The binder covered a mostly helical surface of a bacterial DUF1330 domain-containing protein, where leucines and a phenylalanine lay among charged and polar side chains, and it reached onto the neighbouring strands.

Target sequence: MTIKVIGLIQLNDLEAFEEYRSQVGDTVSLYQGKILSRGSFNTFLWNELKCDSFSAFVELEFPDLEHSESWANSPEYQNLLAIRSKAMKLTLFSVSV

The starting binder was an antibody Fv: VH: QVQLVQSGAEVKKPGASVKVSCKAFGYTDNIPTLHWVRQAPGQGLEWVGWIFTKVGDTNYAQKFQGRVTMTRDTSISTAYMELSRLRSDDTAVYYCARPTIGTIAFAIWGQGTMVTVSS VL: DIQMTQSPSSVSASVGDRVTIACRASESIMFYLNWYQQRPGKAPQLLIYAAILLHSGVPSRFSGSGSGTDFTLTINSLQPEDFATYYCQQQFMEPWTFGGGTKLEIK

Folding the sequences together gives this model.
Amino acid sequence: MTIKVIGLIQLNDLEAFEEYRSQVGDTVSLYQGKILSRGSFNTFLWNELKCDSFSAFVELEFPDLEHSESWANSPEYQNLLAIRSKAMKLTLFSVSV
Amino acid sequence: QVQLVQSGAEVKKPGASVKVSCKAFGYTDNIPTLHWVRQAPGQGLEWVGWIFTKVGDTNYAQKFQGRVTMTRDTSISTAYMELSRLRSDDTAVYYCARPTIGTIAFAIWGQGTMVTVSS
Amino acid sequence: DIQMTQSPSSVSASVGDRVTIACRASESIMFYLNWYQQRPGKAPQLLIYAAILLHSGVPSRFSGSGSGTDFTLTINSLQPEDFATYYCQQQFMEPWTFGGGTKLEIK
Repeated sequence: MTIKVIGLIQLNDLEAFEEYRSQVGDTVSLYQGKILSRGSFNTFLWNELKCDSFSAFVELEFPDLEHSESWANSPEYQNLLAIRSKAMKLTLFSVSV
Repeated sequence: QVQLVQSGAEVKKPGASVKVSCKAFGYTDNIPTLHWVRQAPGQGLEWVGWIFTKVGDTNYAQKFQGRVTMTRDTSISTAYMELSRLRSDDTAVYYCARPTIGTIAFAIWGQGTMVTVSS
Repeated sequence: DIQMTQSPSSVSASVGDRVTIACRASESIMFYLNWYQQRPGKAPQLLIYAAILLHSGVPSRFSGSGSGTDFTLTINSLQPEDFATYYCQQQFMEPWTFGGGTKLEIK
């Protein structure tokens, strides 16, 4: 059972985002993850969960929940949190598929 | 001031293989991903793939899948690209390139290695 | 694969001219667009990343604009050293594809 990790991104600072983006992929790879897709927000077709607006999304994949949690809590990823916070507001959640 | 220095020009016959090296010198910013890009004479740039040098994971453009192998030797800070079953249309300058902490764009390039495939 | 189309394929201009080069993506790449300069016989050099951000050491006469599918590189006061070929590149989705190039020739 693979794990998808979805990031909903409200972009704040383009230069900080590039700095984050230049490093985040390496942290994902260290924990056997992959970046599968990216996209821009178009519109809400329905929004009954009252999700805040965002501008972009990212989809990651990990072999299992343990790998995804190890990545999210890793020193490598945690070292990026300062630049990430400058770059964006982020909601990051996992789902089983 | 990271520098990428590539191996010298190669002349090969069709059906042979070539292995190009790319050695990193200078500042170590811990970006472990190295890309390969080629350019046929008088033509544009074409991405071949990347290697994640810490683990050795690779990702190749589909056009090269099955003919290209990227490897590294971390003890000497060197990455390699081997292209097999060479054809005349593989004649190109082969570049290694990498990002920096500030951008995922290819900010640092090797000088290029000319590979000529002719009978 | 995302196709990157540059226009024009070549342009002749004089020192001091303003030159624009267009790059079009076959589908939206948001702002994940880079520009490179390649002088004859040399490796490419990064000029602009994220569509609009100038790489360190690049003269301010270079600028980038656009998002989505349509992008422009502008040189506001052409200098002799700007004689080169310019490539756009998307980094939205692999394979990382380049435009076909625009050769800038001095009249």

All structures and binding effects here came from computation, and none was measured. Each variant was compared with the template, the best design up to that point. Binder residues are marked VH or VL, and numbering is sequential along each chain rather than by an antibody scheme.

## VL p.Leu53Tyr

The VL p.Leu53Tyr form was predicted to grip the target far less tightly. VL Leu53, in CDR-L2, had rested against target Leu14 and Glu15. The variant could not be placed reliably on the target, so crowding by the larger ring was only a possible cause.

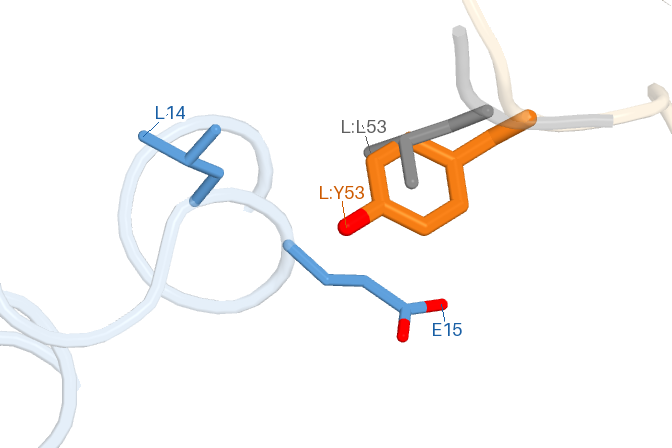
VL p.Leu53Tyr beside target Leu14 and Glu15, with the old side chain gray, the new one orange and target residues blue. Each close-up shows one of several predicted models, with close polar atoms joined by dashes; the description keeps to bonds found in a majority of the models.

## VL p.Phe92Glu

Variant VL p.Phe92Glu led to a large loss of predicted affinity. In CDR-L3, VL Phe92 had lain against target Arg38 and formed a backbone hydrogen bond to it. Glutamate offered a complementary charge but yielded no dependable bound structure, suggesting that the ring mattered more.

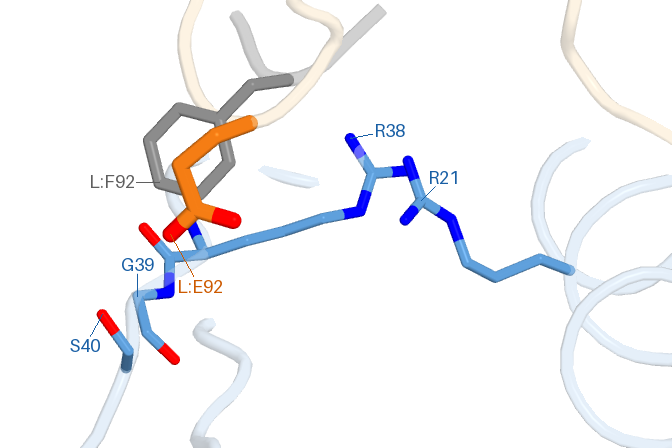
VL p.Phe92Glu with target Arg21, Arg38, Gly39 and Ser40.

## VH p.Ile104Tyr

For VH p.Ile104Tyr, expected binding was on par with the template's. VH Ile104, in CDR-H3, had packed against target Arg21 and Ser22. Tyrosine kept the Ser22 contact and traded the Arg21 packing for a backbone hydrogen bond to target Glu18, apparently an even exchange. It was not adopted.

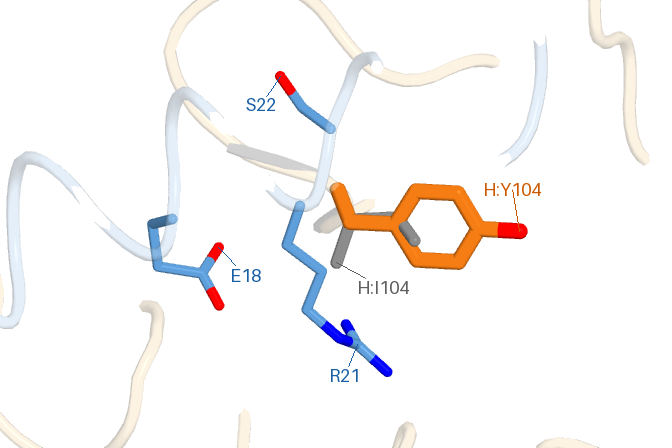
VH p.Ile104Tyr with target Glu18, Arg21 and Ser22.

## VH p.Ile104Gln

VH p.Ile104Gln weakened predicted binding. No trustworthy arrangement of the complex emerged, leaving the new contacts unknown. A flexible, polar amide may have been a poor substitute for isoleucine's hydrocarbon surface against target Arg21 and Ser22.

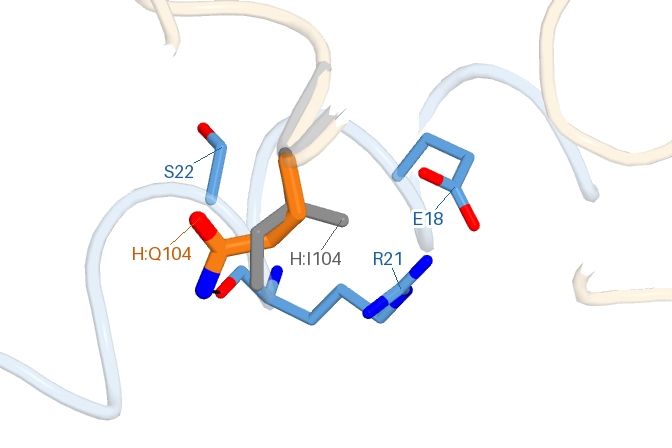
VH p.Ile104Gln near target Glu18, Arg21 and Ser22.

## VL p.Trp96Asp

For VL p.Trp96Asp, the computed strength of binding grew. The CDR-L3 tryptophan had only grazed target Arg38, and aspartate made no lasting contact, so direct contacts did not explain the gain. A negative charge in the vicinity of that arginine may have helped. This variant became the template.

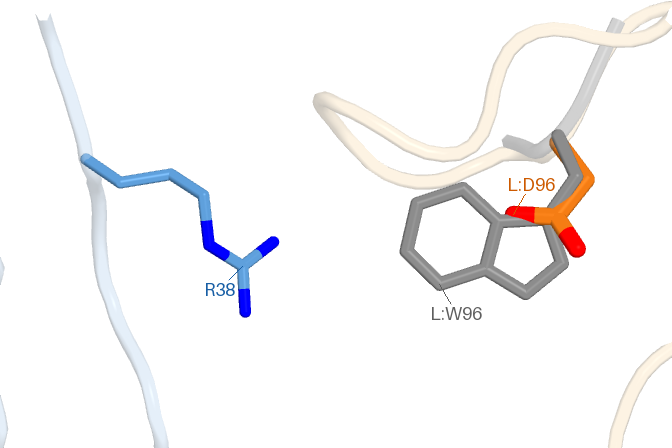
VL p.Trp96Asp with target Arg38.

## VH p.Phe52Asn and VH p.Ile104Pro

The binder was modified through VH p.Phe52Asn and VH p.Ile104Pro, and its predicted affinity rose sharply. In CDR-H2, phenylalanine had covered target Asp26, Ser29 and Leu30, whereas asparagine only brushed the first two. Proline kept isoleucine's packing on target Arg21 and Ser22 and also packed against Glu18, where the template had made a backbone hydrogen bond.

Nearby, VH Val55 met target Leu30, VH Gly102 took over backbone bonding to target Ser22 from VH Thr100 and Ile101, and VH Thr103 lost its bond to target Glu18. Proline may have settled the loop into a better shape, but neither mutation was tested alone. Both were carried forward.

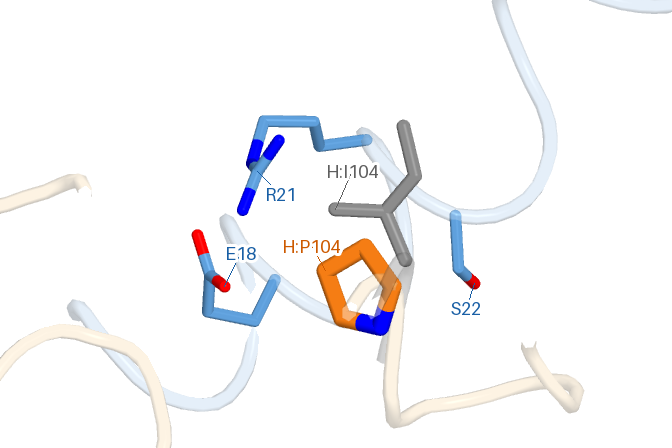
VH p.Ile104Pro with target Glu18, Arg21 and Ser22.

## VL p.Met30Thr

The VL p.Met30Thr form was modelled as gripping the target much less tightly. Methionine had stretched from CDR-L1 over target strand residues Gly39 and Ser40. Threonine scarcely reached Ser40, probably because it was too short, and VH Val55 also parted from target Leu30.

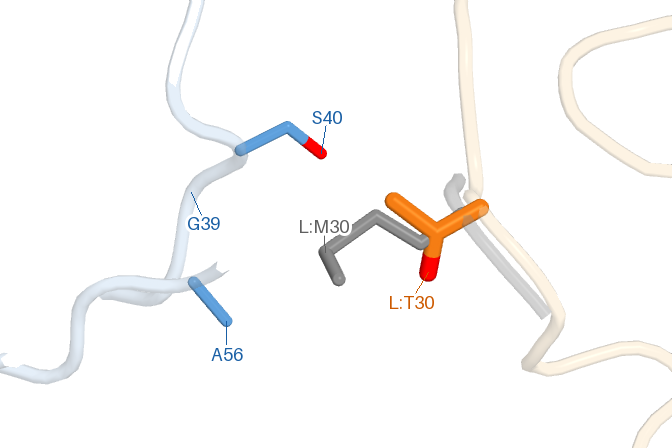
VL p.Met30Thr with target Gly39, Ser40 and Ala56.

## VL p.Phe92Tyr

Variant VL p.Phe92Tyr brought a large loss of predicted affinity. Tyrosine preserved the contacts with target Arg38 and added a hydrogen bond to its backbone, but no longer packed on target Gly39. Accommodating the hydroxyl seemingly cost more in fit than the bond repaid.

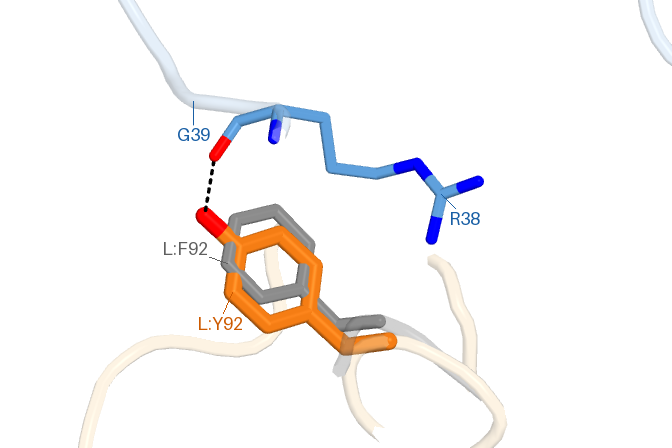
VL p.Phe92Tyr with target Arg38 and Gly39.

## VH p.Asn52Glu

For VH p.Asn52Glu, binding was expected to be weaker than the template's. Asparagine had lightly touched target Asp26 and Ser29, while glutamate skimmed only Asp26. Repulsion between the two acidic groups was a plausible cause.

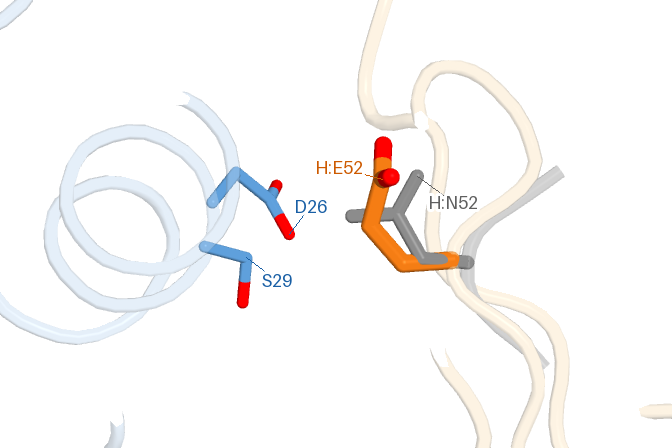
VH p.Asn52Glu with target Asp26 and Ser29.

## VH p.Pro32Arg and VH p.Val55Trp

Together, VH p.Pro32Arg and VH p.Val55Trp weakened modelled binding. In CDR-H1, arginine replaced proline's packing on target Asp26 with a backbone hydrogen bond. In CDR-H2, tryptophan kept valine's contact with target Leu30 and bonded to its backbone. VL Gln91 also gained a backbone bond to target Arg38. These added bonds did not explain the decline, and neither mutation could be singled out.

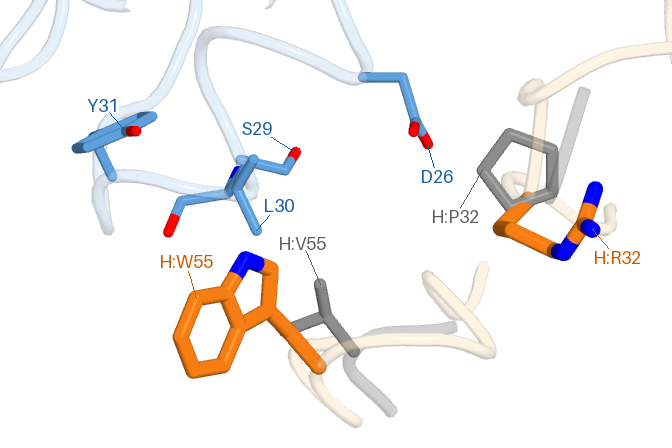
VH p.Pro32Arg and VH p.Val55Trp with target Asp26, Ser29, Leu30 and Tyr31.

## VL p.Leu53Phe

For VL p.Leu53Phe, the predicted strength of binding shrank. Like leucine, phenylalanine lay against target Leu14 and Glu15, but VL Ala50 and Ile52 lost their hold on target Leu14, as did VL Met30 on target Gly39. The ring may have pushed its neighbours away, which would also fit the tyrosine result here.

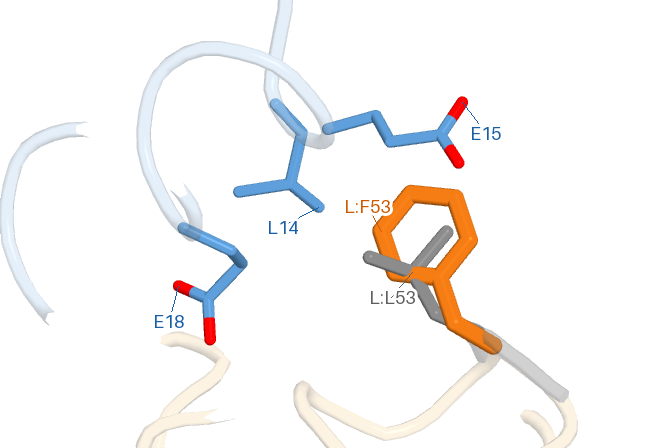
VL p.Leu53Phe with target Leu14, Glu15 and Glu18.

## VL p.Phe92Gln

The binder was altered through VL p.Phe92Gln, and its computed affinity fell steeply. Glutamine still packed on target Arg38 and bonded to its backbone, but lacked phenylalanine's contact with target Gly39. VL Gln91 gained a backbone bond to target Arg38, while VH Val55 left target Leu30. Polar contacts again seemed unable to replace the ring's fit.

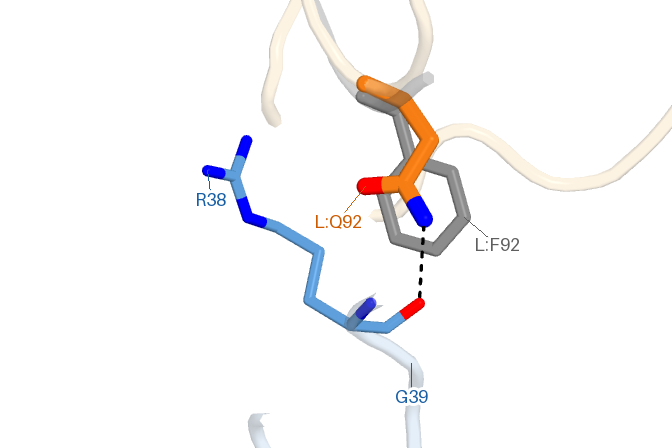
VL p.Phe92Gln beside target Arg38 and Gly39.

## VH p.Pro32Asn

The VH p.Pro32Asn form was predicted to grip the target more tightly. Proline had simply leaned on target Asp26, whereas asparagine made both backbone and side-chain hydrogen bonds to it. Unlike proline, asparagine has NH groups to offer a carboxylate, which probably helped. The mutation joined the template.

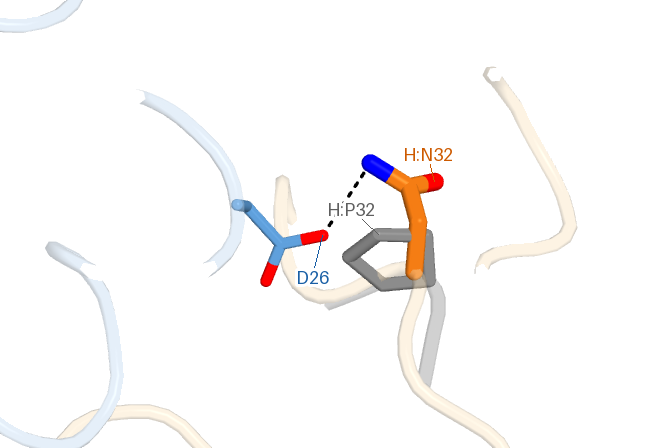
VH p.Pro32Asn with target Asp26.

## VL p.Gln91Asp

Variant VL p.Gln91Asp gave a gain in predicted affinity. In the template, this CDR-L3 glutamine had made a backbone hydrogen bond to target Arg38. Aspartate instead formed a salt bridge with target Arg21, and that pairing of charges was the likely benefit. The mutation was kept.

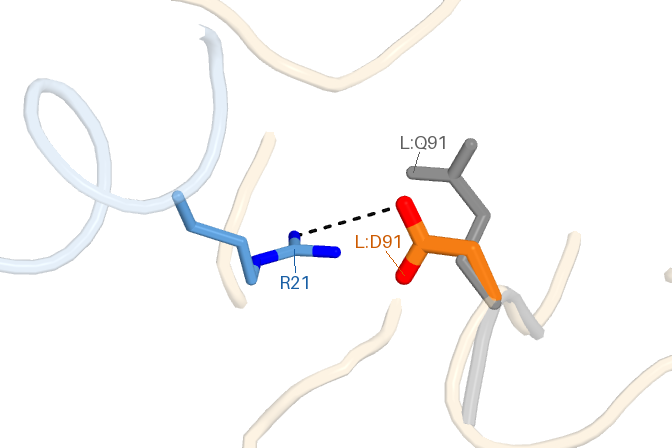
VL p.Gln91Asp with target Arg21.

## VH p.Thr100Ala and VL p.Phe92Asn

For VH p.Thr100Ala with VL p.Phe92Asn, expected binding was far weaker than the template's. Alanine in CDR-H3, like threonine, hardly met target Ser22. Asparagine retained the backbone bond to target Arg38 but gave up the packing on Arg38 and Gly39. VL Tyr32 lost its hydrogen bond to target Arg38 and gained contact with target Phe17. Earlier variants pointed to the missing ring, although this pair did not isolate it.

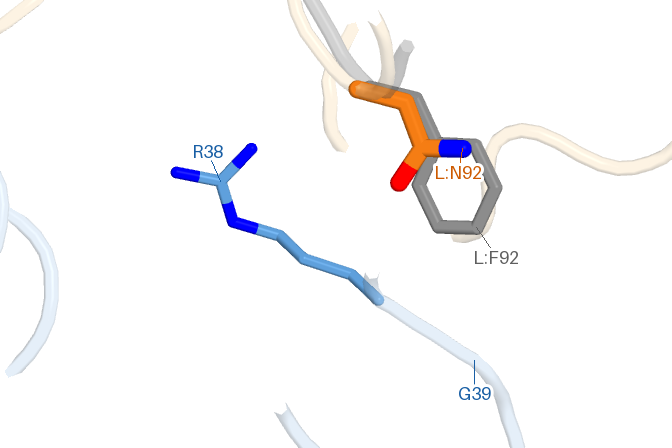
VL p.Phe92Asn with target Arg38 and Gly39.

## VH p.Asn30Arg

VH p.Asn30Arg left predicted binding essentially unchanged. Both side chains at this CDR-H1 position only grazed target Asp26. New packing of VH Ile31 on target Gln23 and VL Met30 on target Ala56 brought no evident benefit, and the template was retained.

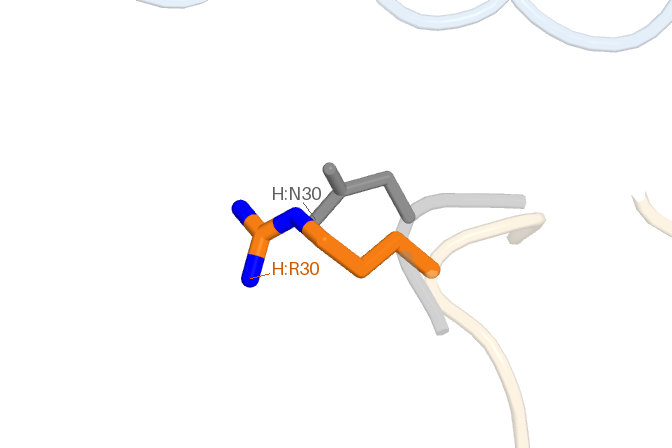
VH p.Asn30Arg, with no target residue near enough to be drawn.

## VH p.Asn30Thr

For VH p.Asn30Thr, the modelled strength of binding persisted at about the same level. Threonine brushed target Gln23 as well as Asp26, but like asparagine it seemed too peripheral to matter. It was not carried forward.

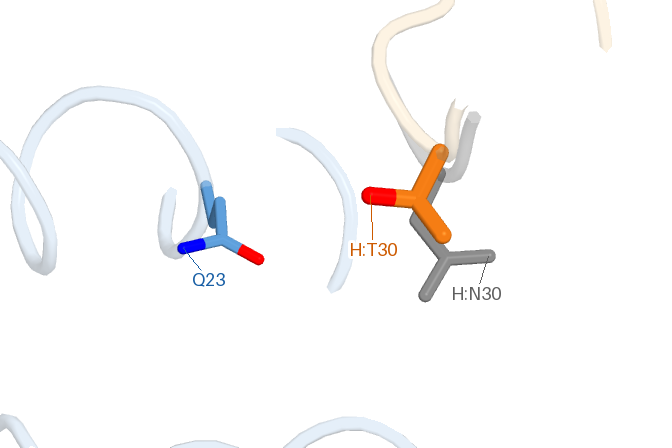
VH p.Asn30Thr with target Gln23.

## The resulting design

The best design combined VH p.Pro32Asn, p.Phe52Asn and p.Ile104Pro with VL p.Gln91Asp and p.Trp96Asp. It was predicted to bind far better than the start, and its interface was modelled with confidence.

Its sequence was: VH: QVQLVQSGAEVKKPGASVKVSCKAFGYTDNINTLHWVRQAPGQGLEWVGWINTKVGDTNYAQKFQGRVTMTRDTSISTAYMELSRLRSDDTAVYYCARPTIGTPAFAIWGQGTMVTVSS VL: DIQMTQSPSSVSASVGDRVTIACRASESIMFYLNWYQQRPGKAPQLLIYAAILLHSGVPSRFSGSGSGTDFTLTINSLQPEDFATYYCQQDFMEPDTFGGGTKLEIK

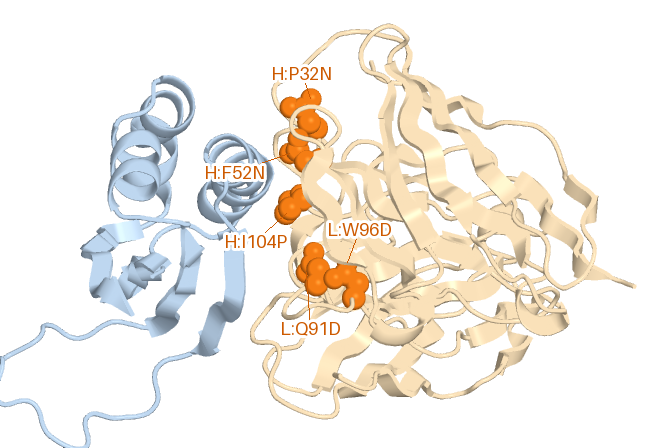
The whole final complex, with the target pale blue, the binder pale orange and side chains that differ from the start as orange spheres.

At the target's strands, the predictions favored close nonpolar packing: phenylalanine at VL 92 against target Arg38 and Gly39, and a long methionine at VL 30 over target Gly39 and Ser40. Beside target Leu14, they preferred leucine at VL 53. VL Phe31 on target Leu11, Leu14 and Phe17, and VL Tyr32 on target Arg21 and Arg38, also carried the interface but were never varied. Aspartate was favored at VL 91, paired with target Arg21, and at VL 96, without a steady partner.

Along the helical surface, they favored asparagine at VH 32 and, as a pair, asparagine at VH 52 with proline at VH 104. In the final model both asparagines hydrogen-bonded to target Asp26, VH Asn32 by a backbone bond only, while the proline sat against target Glu18, Arg21 and Ser22. VH 30 tolerated both substitutions tried.

The predictions argued against replacing VL Phe92, even with tyrosine, and against shortening VL Met30, an aromatic ring at VL 53, glutamate at VH 52, glutamine at VH 104, and arginine at VH 32 combined with tryptophan at VH 55. Extra hydrogen bonds alone were no guarantee of tighter predicted binding.